# Shaping a minibinder against ATP synthase subunit delta

The target is subunit delta of ATP synthase, the enzyme that makes ATP, from a Caldilineaceae bacterium.

Target sequence: MQAMIERWQEALSAVSAALQNNPQVANTLADQSIGMDERVAALDSILPAGTPSELGNTLKLMVQEGALGLVDELGDALAQVNRAESGPVKAEVTSAVELSAEEQEKLISSLRKQYGEQLVFTFHVNPAIMGGLRVRVGDRLIDTSVASRLQTMREALTSVVR

Its site is mostly helical and hydrophobic, running from M4 and W8 across L74 and L78 to a C-terminal helix bearing L150, M153 and L157. Charged residues such as E65, E73 and R149 line the edges.

The starting binder has 79 residues and three helices: MSEEEKKERRRRYIIIIGLFPIFALEALKEIEEEVSDEEERERRRERVYQLVFQEFLRITGDEEEARRLYRMFLEAMGV

Structure prediction before any mutation:
């Protein structure tokens, strides 16, 4: 189980690196005027040996949809759902007005449930934002609605096994 | 819906479609390992796929779009 996720993470990282190191391949894959067969062949040329077939199929769909630029975000989302990270992760929260202690505690509890107990929070007040909250977790912008959907699906499928 | 919101929704759908297969494979592998009766395995495999479709329906709120995403998911699974 953990080995399957690790294989996917390794393959996604290798694809990302290959796209960065091979701009001609990246350009071919992004060019919607090039036939799908030719673009698939270009993708196959940079796929690591041993790439799981289902991940290969996923990458081909991403090429078809013009979305291969999302490979890094796919890897980040997978890592977040299956987090094994030790050490604290920074969460920066910006609001238009100061949050009460109760409001902060509710938000902290919600974010720790989604991202893990090792969050370290910094709260900022910036009246210049239009209202609402801006939340940044770690060094990358992660879509919390996607992570929640993925975690819910994983939990639902686990219950079907039993 | 703004063009920016449409792009963001499409990004979310692609990430979800891209990762649901590994979770489905996870469940299917465990069914193969933990359930000895073939009729029960088949019934649970069918339930895995049904749950995936139900989630696409919940995410999209539209049956036509849910079926399109589900078809893409099936293609990723190789079925």
């Amino acid at each position: 189980m953990q080995a399957m996720i690790e294989r996917w993470q390794e393959a996604l990282s290798a694809v990302s690196a290959a796209l960065q190191n091979n701009p001609q391949v990246a350009n071919t894959l992004a060019d919607q005027s090039i036939g799908m067969d030719e673009r698939v062949a270009a993708l196959d040329s940079i796929l690591p040996a041993g790439t799981p077939s289902e991940l290969g199929n996923t990458l081909k769909l991403m090429v078809q949809e013009g979305a291969l630029g999302l490979v890094d975000e796919l890897g980040d989302a997978l890592a977040q759902v299956n987090r094994a990270e030790s050490g604290p992760v920074k969460a920066e929260v910006t609001s238009a007005v100061e949050l009460s202690a109760e409001e902060q505690e509710k938000l902290i509890s919600s974010l720790r449930k989604q991202y893990g107990e090792q969050l370290v929070f910094t709260f900022h007040v910036n009246p210049a934002i239009m209202g609402g909250l801006r939340v940044r977790v770690g060094d990358r912008l992660i879509d919390t609605s996607v992570a929640s959907r993925l975690q819910t699906m994983r939990e639902a499928l686990t219950s079907v096994v039993r | 819906m703004s063009e920016e919101e449409k792009k963001e929704r499409r990004r979310r759908y692609i990430i979800i479609i891209g990762l649901f297969p590994i979770f489905a494979l996870e469940a299917l592998k465990e069914i193969e390992e933990e359930v000895s009766d073939e009729e029960e395995r088949e019934r649970r495999r069918e339930r895995v796929y049904q749950l995936v479709f139900q989630e696409f329906l919940r995410i999209t709120g539209d049956e036509e779009e849910a079926r399109r995403l589900y078809r893409m998911f099936l293609e990723a699974m190789g079925v």

All structures and binding effects here come from prediction, not from laboratory measurement. Each mutant is built on the best design so far and compared with it, and edit positions always refer to the binder.

## Helix 1 and the surface around the target's W8

What happens with I to L at position 22 and R to Q at position 47? Predicted binding is essentially unchanged, so the starting design stays. Leucine keeps isoleucine's contacts with the target's M4, I5 and W8 and adds L78, while glutamine rests against target V160 as arginine does.

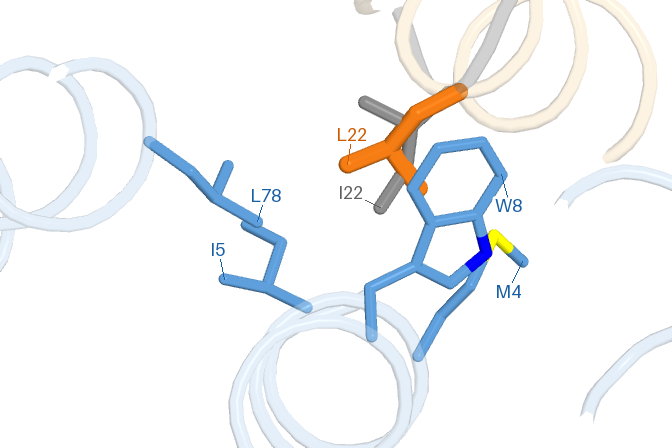
I to L at position 22 beside target M4, I5, W8 and L78, with the old side chain gray, the new one orange and target residues blue. Dashes in these pictures mark polar contacts in a single prediction; the text follows the consensus of the predictions, so the two can differ.

How about R to Y at position 11, L to R at position 25 and R to V at position 58? This mutant is predicted to weaken binding and is dropped. Tyrosine lies against target A67 and L70 but gives up arginine's salt bridges to E73 and D143. Those losses may outweigh a new bridge from position 25 to target E54 and the removal of a positive charge near target R149.

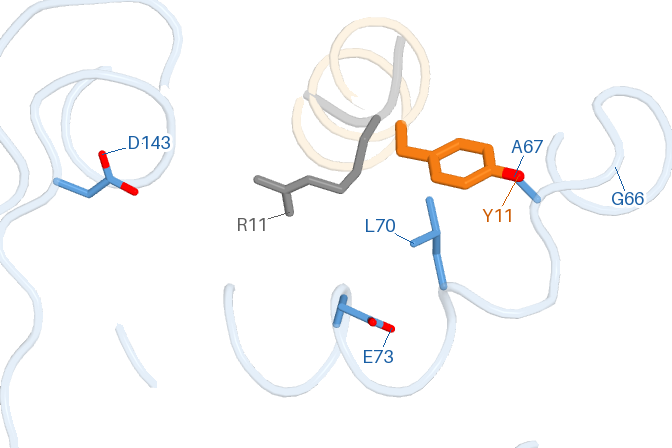
R to Y at position 11, with target G66, A67, L70, E73 and D143.

What do R to M at position 9, I to M at position 14 and I to Y at position 22 bring? They are predicted to improve binding, and all three are carried forward. Tyrosine reaches target L78 while keeping M4, I5 and W8. Position 9 has no stable target contact either way, and position 14 keeps target E65 and A67 but loses M62 and L70. The ring may fill space better, but leucine also reaches L78 without a gain, so the cause is uncertain.

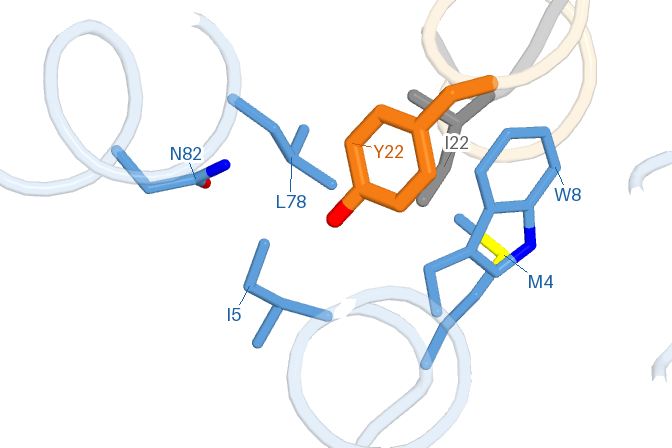
I to Y at position 22, with target M4, I5, W8, L78 and N82.

What follows from Y to S at position 22, L to A at position 51 and A to G at position 76? The prediction hardly moves, and the edits are not kept. Serine retains only target W8, alanine loses target L157, and glycine preserves a backbone hydrogen bond to target N57. Fresh contacts from binder P21 to target W8 and binder F23 to target I5 may compensate.

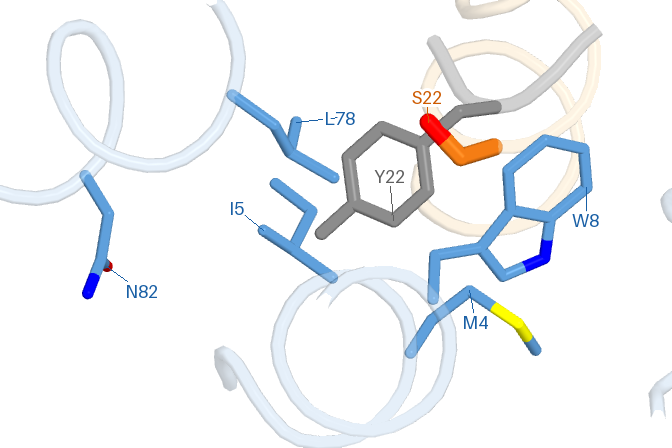
Y to S at position 22, with target M4, I5, W8, L78 and N82.

## The middle of the site and its borders

How does the binder take L to R at position 19, Y to F at position 22 and V to L at position 48? The calculation disfavors the set, which is discarded. Arginine stays among target A77, L78 and L150 but loses L74, and a charge in such oily surroundings is the likeliest cost. Phenylalanine keeps tyrosine's neighbors, while position 48 loses target V160.

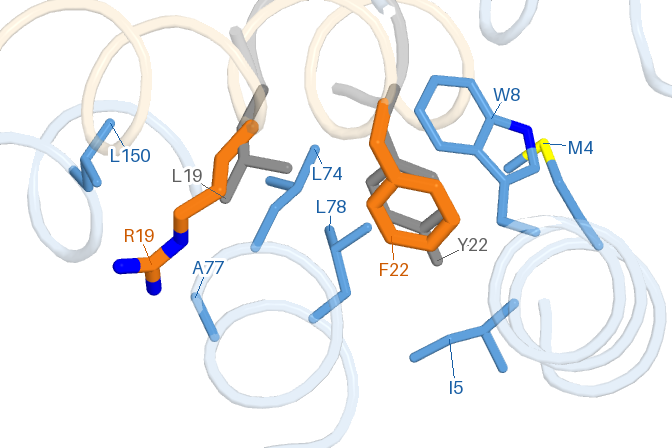
L to R at position 19 and Y to F at position 22, with target M4, I5, W8, L74, A77, L78 and L150.

What about E to M at position 55 with A to Y at position 76? The pair is predicted to impair binding severely and is rejected. No reliable bound arrangement emerges, so only the old contacts offer clues. Methionine cannot make glutamate's salt bridge to target R149, and tyrosine may crowd a spot where the binder's backbone bonds to target N57.

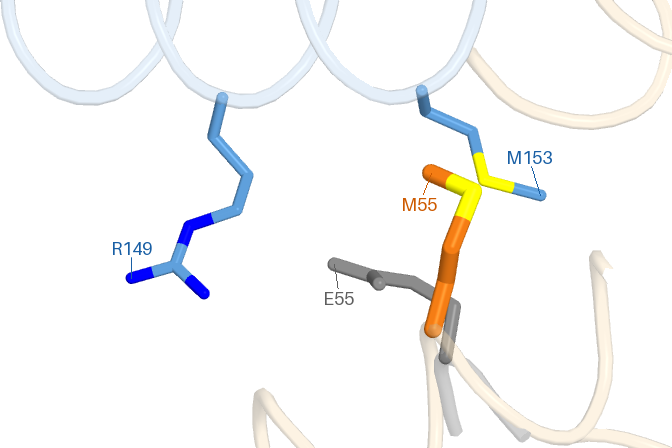
E to M at position 55, laid onto the earlier design's pose, with target R149 and M153.

Where do I to V at position 15, Y to I at position 22 and M to K at position 72 lead? They are predicted to weaken binding and are left behind. Isoleucine loses target I5 and L78, and lysine trades contact with target L61 for a salt bridge to E65. Valine adds target L74 and V146, but perhaps too little to offset the lost hydrophobic contact.

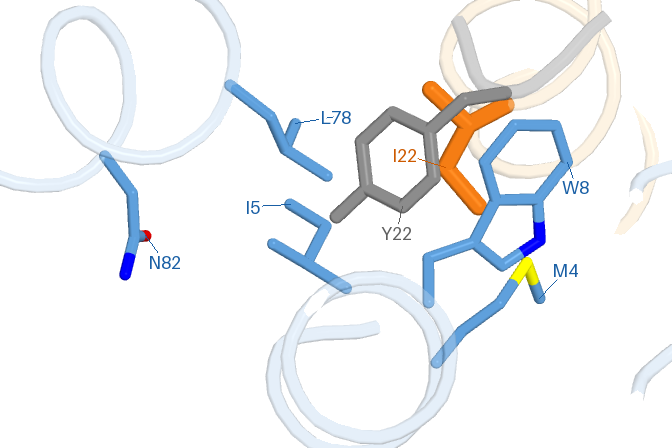
Y to I at position 22, with target M4, I5, W8, L78 and N82.

What comes of R to K at position 11 and P to T at position 21? The pair is predicted to strengthen binding greatly and becomes the best design so far. Position 11 moves from target L70 and E73 to the loop at G66 and A67, while binder R12 takes over the E73 salt bridge. Threonine settles against target W8, which proline only grazes. Removing proline also restores a backbone hydrogen-bond donor and may steady helix 1, though neither edit is tested alone.

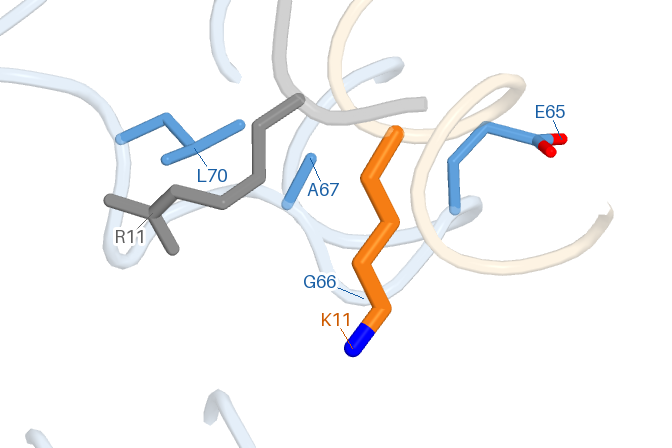
R to K at position 11, the old binder laid onto the new pose, with target E65, G66, A67 and L70.

## Along the target's C-terminal helix and across to helix 1

What is the effect of L to E at position 25 and E to K at position 30? Predicted binding stays level, and neither is adopted. Glutamate loses target W8 and sits near the like-charged E54, while lysine keeps the contact with target V161. The contacts do not show why these drawbacks cost so little.

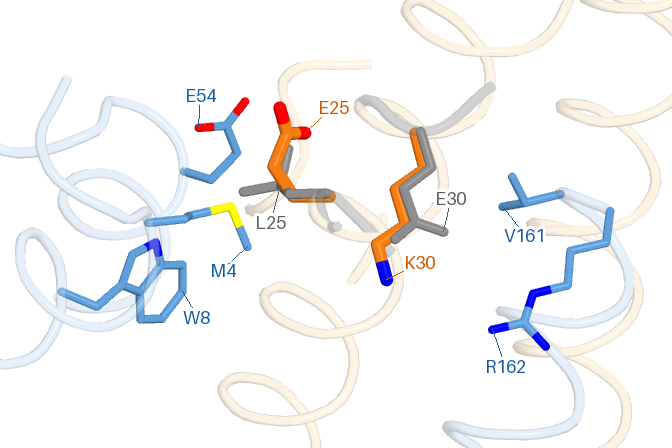
L to E at position 25 and E to K at position 30, with target M4, W8, E54, V161 and R162.

How do F to L at position 20 and R to K at position 44 fare? The calculation is indifferent, so the best design so far stands. Leucine keeps target M153 but loses L150. Lysine, also long and positive, preserves arginine's hydrogen bonds to the backbone of target V160 and V161.

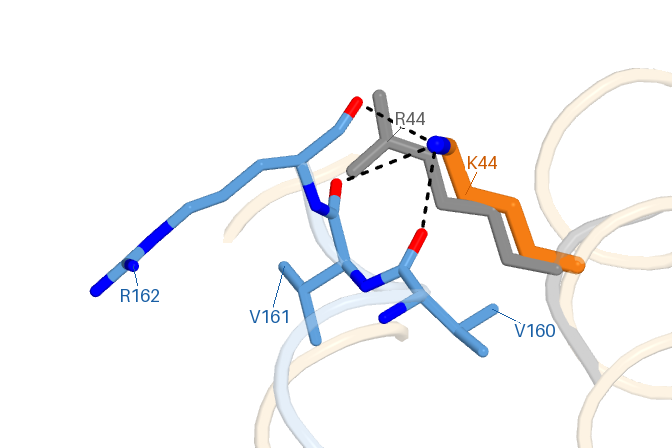
R to K at position 44, with target V160, V161 and R162.

What changes with V to I at position 52 and E to Q at position 55? Predicted binding is much the same, and the edits are set aside. Both positions still touch target M153, but neutral glutamine forfeits the salt bridge to R149, which therefore seems dispensable.

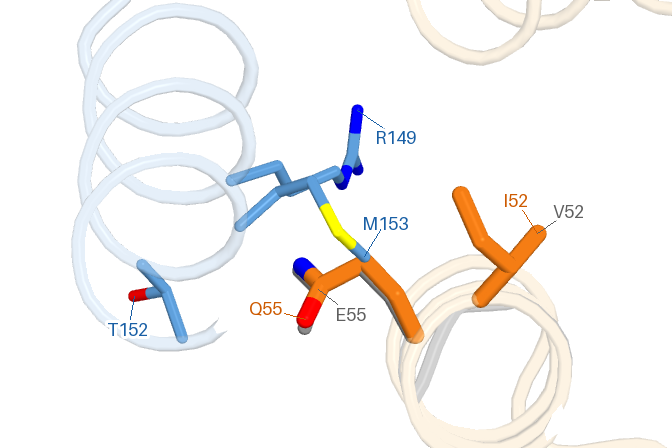
E to Q at position 55 and V to I at position 52, with target R149, T152 and M153.

And T to V at position 21 with R to Y at position 68? The calculation shows no clear preference, so nothing is carried forward. Valine meets target W8 as threonine does, suggesting the hydroxyl is not essential. Tyrosine replaces a salt bridge to target E65 with a hydrogen bond.

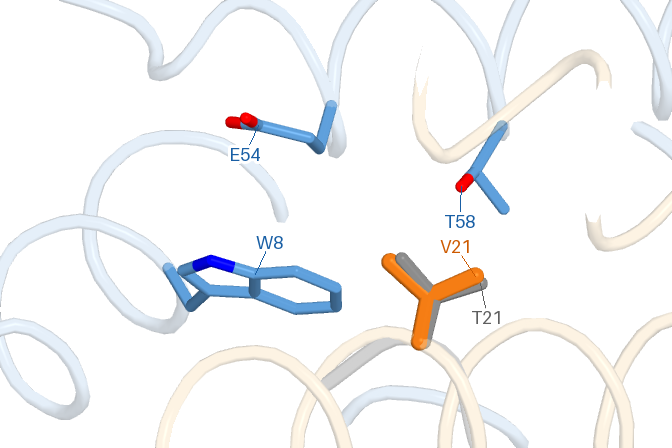
T to V at position 21, with target W8, E54 and T58.

What do R to W at position 47 and E to D at position 55 do? They leave predicted binding about where it is and are not retained. The binder shifts, however: position 47 moves from target V160 to V146, and position 55 swaps its salt bridge from target R149 to R154. New contacts apparently balance the lost ones.

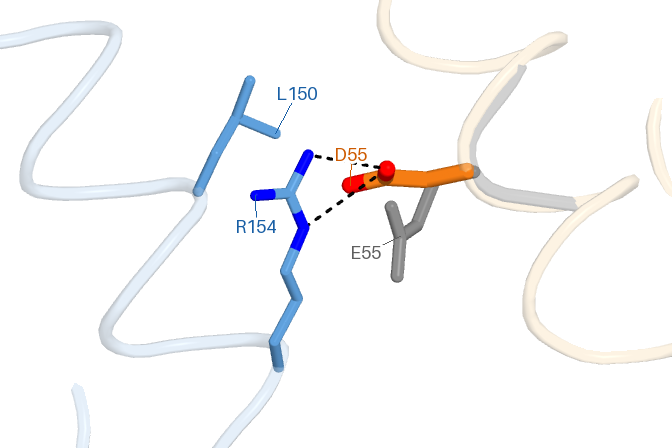
E to D at position 55, the old binder laid onto the new pose, with target L150 and R154.

What results from F to L at position 20, Y to L at position 22 and E to Q at position 75? The set is predicted to be roughly neutral and is passed over. Position 20 loses target L150, position 22 loses L78 and a hydrogen bond to the I5 backbone, and position 75 loses its backbone bond to N57. The retained hydrophobic contacts with target M153, M4, I5, W8 and L61 may suffice.

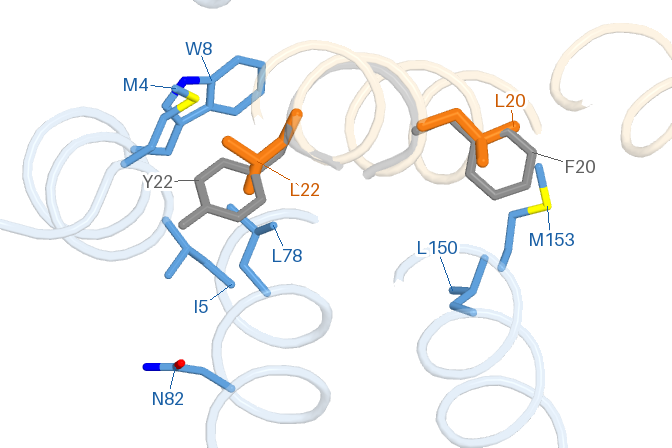
Y to L at position 22 and F to L at position 20, with target M4, I5, W8, L78, N82, L150 and M153.

## Around the target's N57 and W8

How does the interface respond to V to A at position 52 and A to G at position 76? Predicted binding holds steady, and the edits are not taken up. Alanine no longer reaches target M153, while glycine keeps the bond to target N57, which needs only backbone atoms.

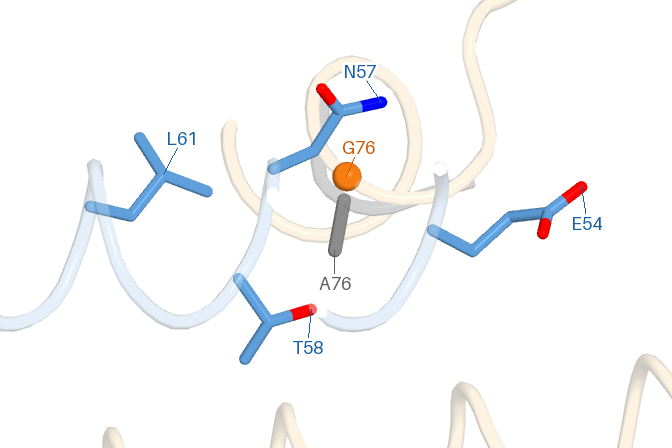
A to G at position 76, with target E54, N57, T58 and L61.

What of E to N at position 26 and A to E at position 76? The pair is disfavored by the calculation and dropped. Asparagine loses the salt bridge to target R154 and nearly leaves M4. Glutamate gains contacts with target N57, T58 and L61, including a hydrogen bond to T58, but binder M72 loses L61 and binder E75 loses its bond to N57. The larger side chain may be displacing its neighbors.

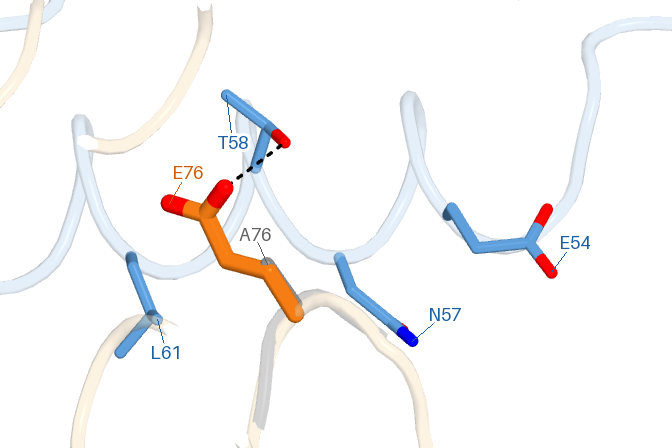
A to E at position 76, with target E54, N57, T58 and L61.

What happens with L to K at position 19, Y to A at position 22 and A to K at position 76? The mutant is predicted to impair binding drastically and is discarded, with no trustworthy placement on the target. Lysine replaces a leucine nestled among target L74, A77, L78 and L150, and another adds bulk beside target N57. These seem likelier causes than losing the ring beside target W8, since serine is tolerated there in an earlier mutant.

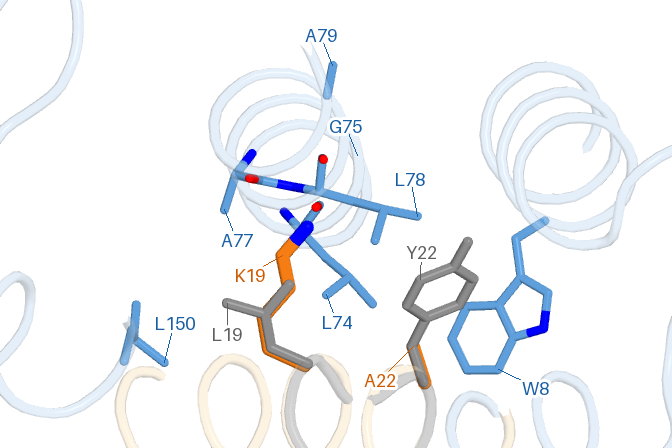
L to K at position 19 and Y to A at position 22, laid onto the earlier design's pose, with target W8, L74, G75, A77, L78, A79 and L150.

How do Y to F at position 22 and R to K at position 44 compare? Predicted binding is about equal, and neither is kept. Phenylalanine retains target M4, I5, W8 and L78 without the hydrogen bond to I5, and lysine still bonds to the backbone of target V160. This makes phenylalanine an unlikely culprit in the earlier mutant with arginine at position 19.

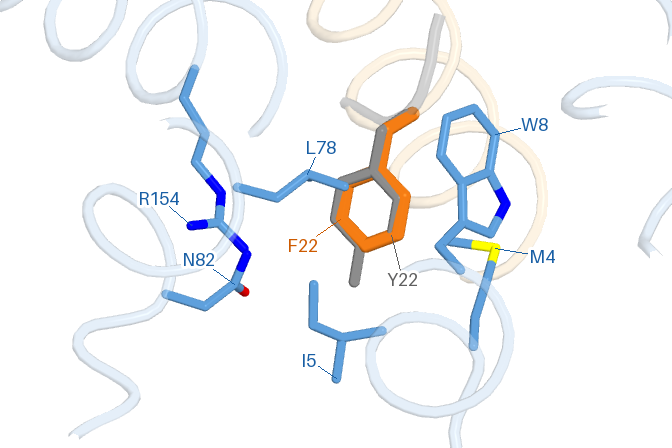
Y to F at position 22, with target M4, I5, W8, L78, N82 and R154.

## What this target wants

The best design overall carries M9, K11, M14, T21 and Y22. It is predicted to bind far better than the start, with a confidently modelled interface.

Final sequence: MSEEEKKEMRKRYMIIIGLFTYFALEALKEIEEEVSDEEERERRRERVYQLVFQEFLRITGDEEEARRLYRMFLEAMGV

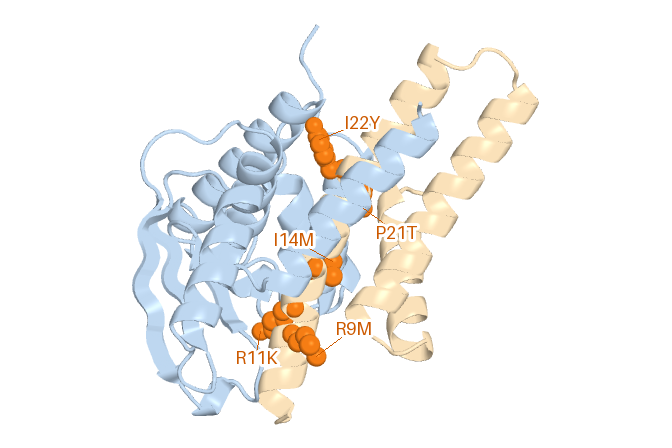
The whole final complex, with the target pale blue, the binder pale orange and side chains that differ from the start as orange spheres.

The predictions favor a hydrophobic face on helix 1, with binder L19 among target L74, A77, L78 and L150, supported by binder M14, I15, F20 and F23. Beside target W8, they favor T or V at position 21 and accept Y, F or L at position 22. The largest predicted gain pairs lysine at position 11, against the target's G66 and A67 loop, with replacing the proline at position 21.

Helix 2 covers target M153, L157 and V160 and is more forgiving, with R or K at position 44 bonding to the target's backbone. On helix 3, position 76 appears to need A or G beside target N57.

The predictions argue against a positive charge at position 19 and a large side chain at position 76. Every such mutant is predicted to bind worse, although each also carries other edits.